Mutational analysis of a nanobody designed against a bacterial alpha/beta hydrolase

The starting design is a nanobody that sits against a mostly helical surface of a bacterial alpha/beta hydrolase family protein. All structures and binding outcomes described here are computed, not measured.

Target sequence: MLAYDMRNFGHSGAANGGVFTVGRYESRDVIGSLNYVRSRADTRDMTIGLFSRCVGCNATMFAMTRRPEAFEGVRCMASPQPLSSGVALQRALERFGLPAHYIDDLNERIRLQTSFTIDEFSPVPWAKSVTIPTFLYQVRDDLYTRPSDIQAMHDNIPATEKELHWIEGTTRRWDGYTYFQREPAQILKWFGRFMA

Starting nanobody: QVQLQESGGGLVQAGGSLRLSCAASGTTISPYVMGWYRQAPGKERELVAGIGLNGRTDYADSVKSRFTISRDNAKNTVYLQMNSLKPEDTAVYYCAALDLFRGPKMYWGQGTQVTVSS

Numbering is sequential along each chain and follows no antibody scheme. The nanobody's framework residues Tyr37 and Trp108 and CDR3 residues Leu98 and Met106 surround target Phe96. CDR2 makes largely polar contacts with target His101, Tyr102, Asp105 and Glu108, while CDR3 also covers target Leu89, Ala92 and Leu106. Each step mutates the working design, meaning the best one so far.

The predicted outcome of G52Y, in CDR2, is a large loss of target engagement. Binder Gly52 only grazes target Tyr102 and Asp105, and with tyrosine there the nanobody cannot be placed reliably. The ring may be too bulky for the space.

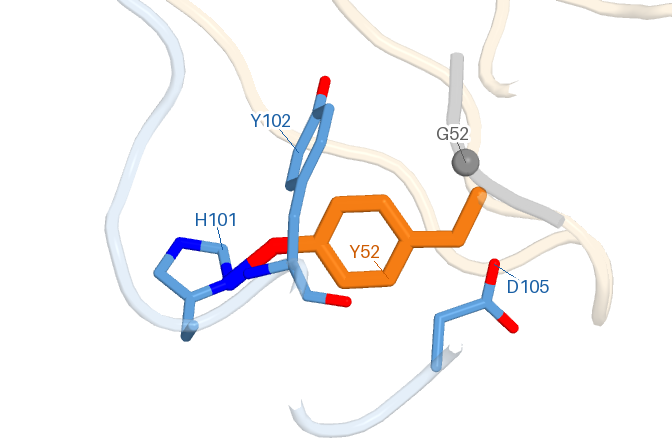
G52Y, with the old residue in gray, the new side chain in orange and target His101, Tyr102 and Asp105 in blue. These views use one predicted model apiece and draw its polar contacts as dashes; the discussion ignores those that don't recur across predictions.

Given G52I+L98I, the model expects diminished binding. Binder Ile52 rests against target Tyr102 and Asp105, and Ile98 in CDR3 keeps the contact with target Phe96 while also reaching target Leu98. However, backbone hydrogen bonds disappear between binder Gly50 and Ile51 and target Tyr102, and between binder Ser30 and target Arg109. This may outweigh the added packing, though neither mutation is isolated.

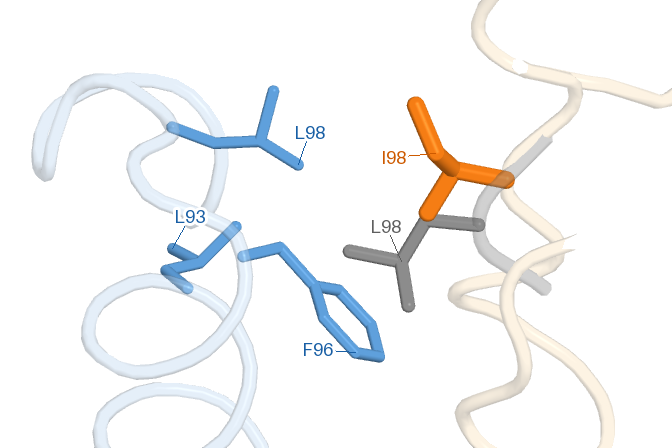
L98I with target Leu93, Phe96 and Leu98.

The computed outcome of G52A is a loss of binding. Alanine meets target Tyr102, but binder Ser30 and Leu53 lose their contacts with target Arg109, and binder Arg56 loses its salt bridge to target Asp105. That even a methyl group is costly suggests that CDR2 relies on glycine's small size or backbone freedom.

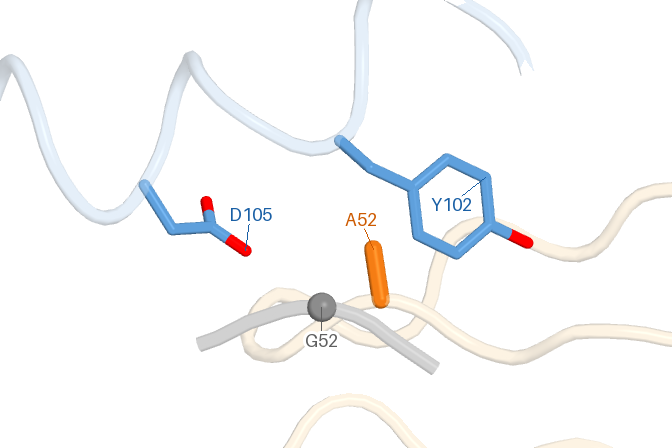
G52A with target Tyr102 and Asp105.

For G52E+L98R, the predicted outcome is much poorer engagement. No dependable binding arrangement emerges. Glutamate brings negative charge near target Asp105, and arginine replaces a leucine lying against hydrophobic target Phe96, so either could be responsible.

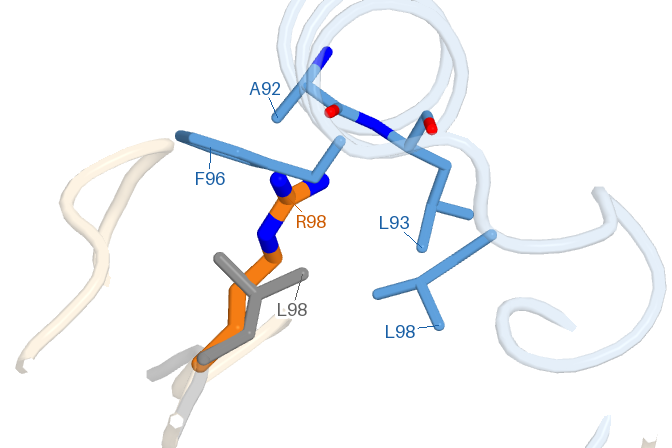
L98R, laid onto the earlier design's pose, with target Ala92, Leu93, Phe96 and Leu98.

Given G50L+F101V, the model expects greatly diminished binding. In the working design, the backbone of CDR2 Gly50 bonds to target Tyr102, and CDR3 Phe101 lies against target Leu106 and Arg109. The variant's placement is uncertain, so crowding by leucine and loss of the aromatic ring remain only possible causes.

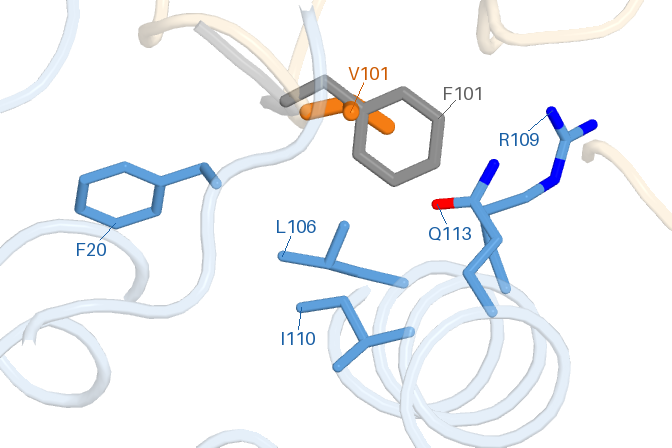
F101V with target Phe20, Leu106, Arg109 and Ile110.

The computed outcome of P104V, in CDR3, is no real change in binding. Valine, similarly small and nonpolar, covers target Leu89, Ala92 and Tyr144 as proline does. The proline ring appears dispensable, but the mutation is not adopted.

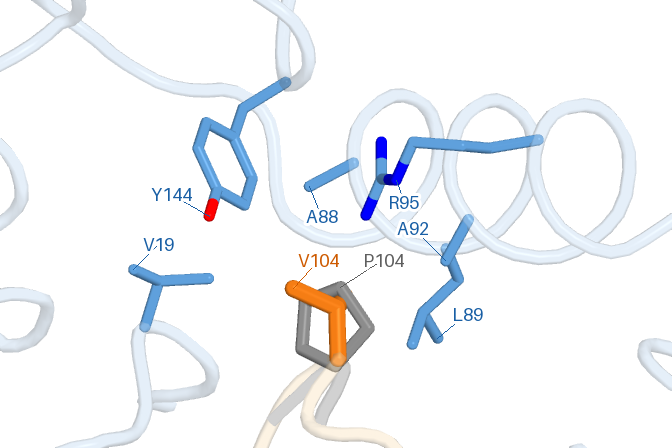
P104V with target Leu89, Ala92 and Tyr144.

The predicted outcome of G52L+L98M for target engagement is a large loss. The model finds no convincing fit, leaving it unclear whether methionine can replace leucine against target Phe96. The result with alanine makes binder position 52 the likelier cause, although the two effects are not separated.

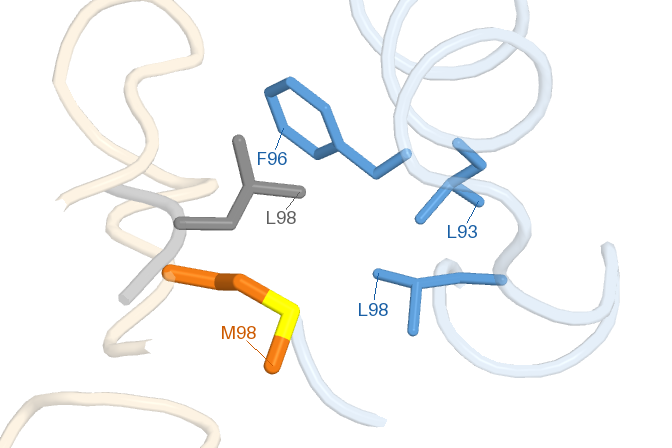
L98M with target Leu93, Phe96 and Leu98.

Given G52I+N54K, both in CDR2, weaker binding is expected. Binder Asn54 touches target Asp105 and hydrogen bonds to target Glu108, whereas lysine forms a salt bridge with Glu108. Isoleucine again presses on target Tyr102 and Asp105, which lose their respective bonds to binder Ile51 and Arg56. The new charge pair apparently does not compensate, even with an added backbone hydrogen bond from binder Pro31 to target Arg109.

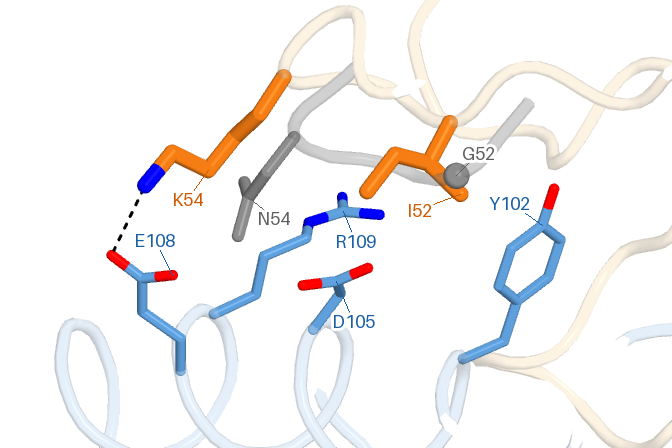
G52I+N54K with target Tyr102, Asp105, Glu108 and Arg109.

The modelled outcome of P104Q is essentially unchanged binding. Glutamine retains contact with target Leu89 and Ala92 and exchanges target Tyr144 for Ala88. This CDR3 position seems to tolerate a polar side chain too, and proline stays.

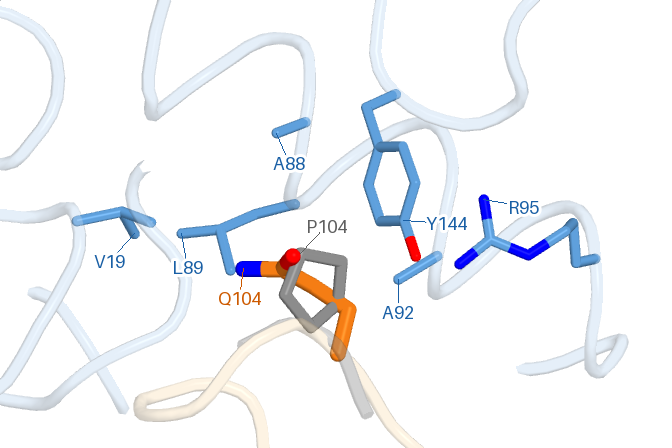
P104Q with target Ala88, Leu89, Ala92 and Tyr144.

For L53T, in CDR2, the predicted outcome is reduced engagement. Threonine gives up leucine's packing against target Arg109 and hydrogen bonds to target Asp105. That aspartate loses its contact with binder Asn54 and its salt bridge with binder Arg56, and binder Ser30 no longer bonds to Arg109. The new hydrogen bonds seem to displace more useful interactions.

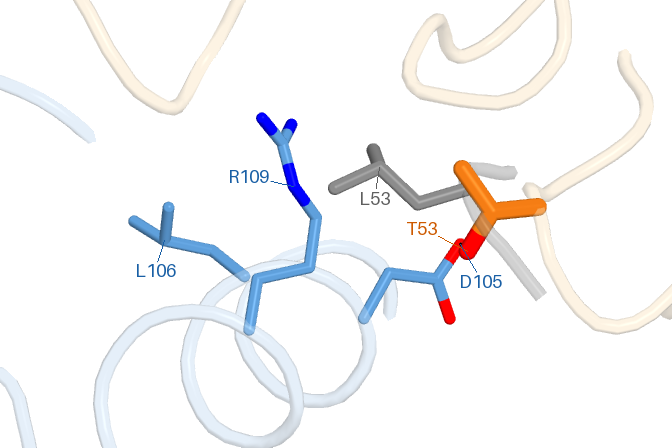
L53T with target Asp105, Leu106 and Arg109.

Given R56Q, also in CDR2, the model expects diminished binding. Glutamine stays against target His101 and adds a hydrogen bond to it, but being neutral cannot keep arginine's salt bridge to target Asp105. Losing the charge is a plausible cause, although the bond from binder Ser30 to target Arg109 also goes.

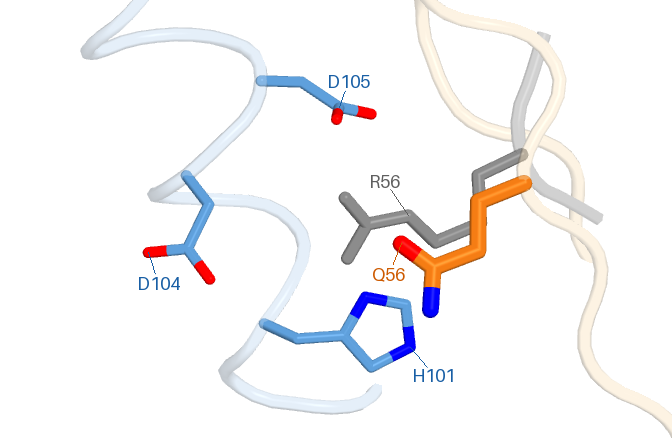
R56Q with target His101, Asp104 and Asp105.

The computed outcome of G52L+N54R is a large loss of binding. Arginine could in principle pair with target Glu108, the asparagine's former partner, but there is no trustworthy complex to inspect. The result fits the other replacements of binder Gly52, and the starting sequence remains the working design.

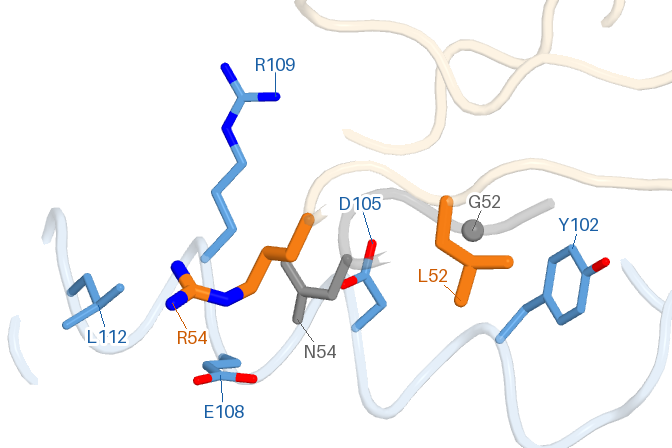
G52L+N54R with target Tyr102, Asp105, Glu108 and Arg109.

The predicted outcome of D58N, in CDR2, is improved engagement. The original aspartate touches target Pro99 and hydrogen bonds to target His101 and Tyr102. Asparagine drops the His101 bond, keeps the rest, and adds packing and a backbone hydrogen bond with Tyr102. Binder Leu53 also reaches target Leu106, while binder Ile51 loses its bond to Tyr102. A neutral amide may sit more comfortably than a carboxylate against an aromatic ring on an acidic helix. D58N is carried forward.

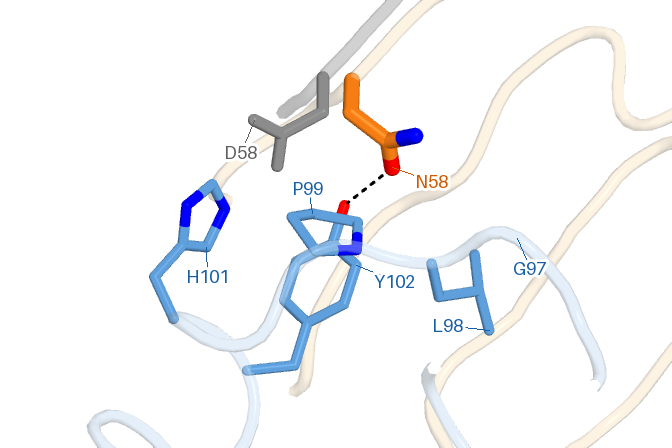
D58N with target Pro99, His101 and Tyr102.

Given R56K, the model expects binding that is about unaltered. Like arginine, lysine touches target His101, makes a backbone hydrogen bond with target Tyr102 and forms a salt bridge with target Asp105. Set beside the glutamine result, this suggests that positive charge is what matters here. The working design keeps arginine.

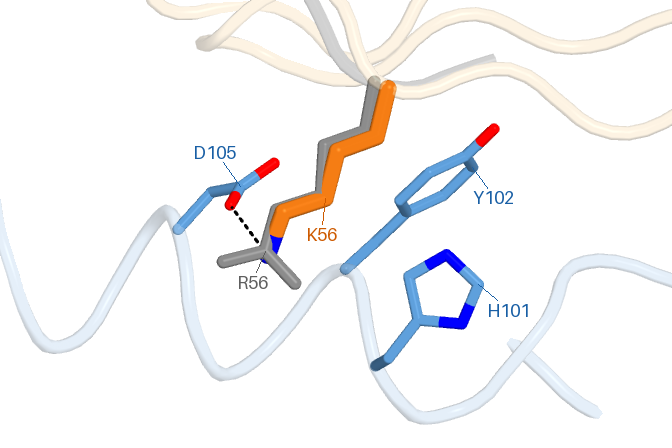
R56K with target His101, Tyr102 and Asp105.

The computed outcome of L100I+G103W, both in CDR3, is a gain in binding. Binder Ile100 keeps leucine's contact with target Leu89 but gives up target Leu93 and Leu106. Whereas binder Gly103 has no consistent partner, tryptophan reaches target Val19, Leu83, Tyr144 and Arg173. CDR2 also adjusts: Ile51 regains a backbone bond with target Tyr102 as Arg56 loses its own, Arg56 pairs with target Glu108, and Leu53 leaves target Leu106 and Arg109. Surface buried by the large indole ring may explain the gain, but neither mutation is tested alone. Both are carried forward.

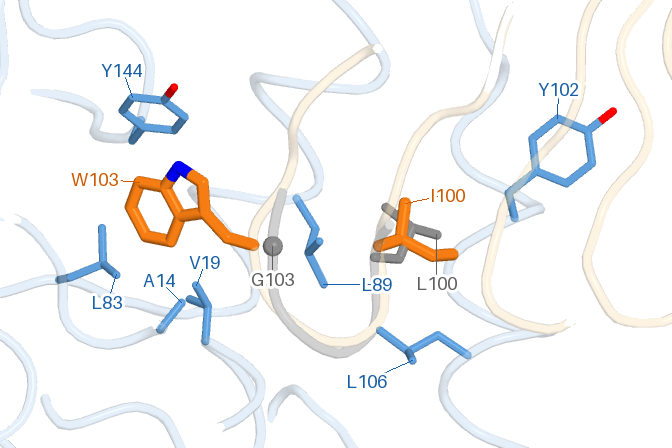
L100I+G103W with target Val19, Leu83, Leu89, Leu106 and Tyr144.

The best design overall carries D58N+L100I+G103W. It is predicted to bind far better than the start, with moderate confidence in the modelled interface.

Final nanobody: QVQLQESGGGLVQAGGSLRLSCAASGTTISPYVMGWYRQAPGKERELVAGIGLNGRTNYADSVKSRFTISRDNAKNTVYLQMNSLKPEDTAVYYCAALDIFRWPKMYWGQGTQVTVSS

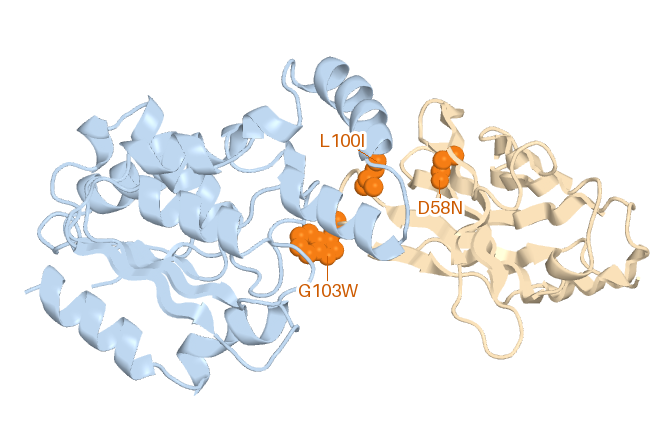
The final complex, with the target in pale blue, the nanobody in pale orange and the side chains of D58N+L100I+G103W as orange spheres.

Against this target, the predictions favor a binder that encloses target Phe96 with aromatic and nonpolar side chains, here Tyr37, Leu98, Met106 and Trp108, and lays CDR2 closely along target Tyr102. In CDR2 they favor glycine at 52, leucine over threonine at 53, a positive charge at 56 facing target Asp105, and a neutral amide at 58. In CDR3 they favor tryptophan at 103 together with isoleucine at 100, while 104 accepts proline, valine or glutamine. Binder Gly50 and Phe101 are best retained, although they are tested only as a pair. The predictions argue against adding a side chain at binder position 52 or acquiring new polar contacts at the expense of the salt bridge to target Asp105.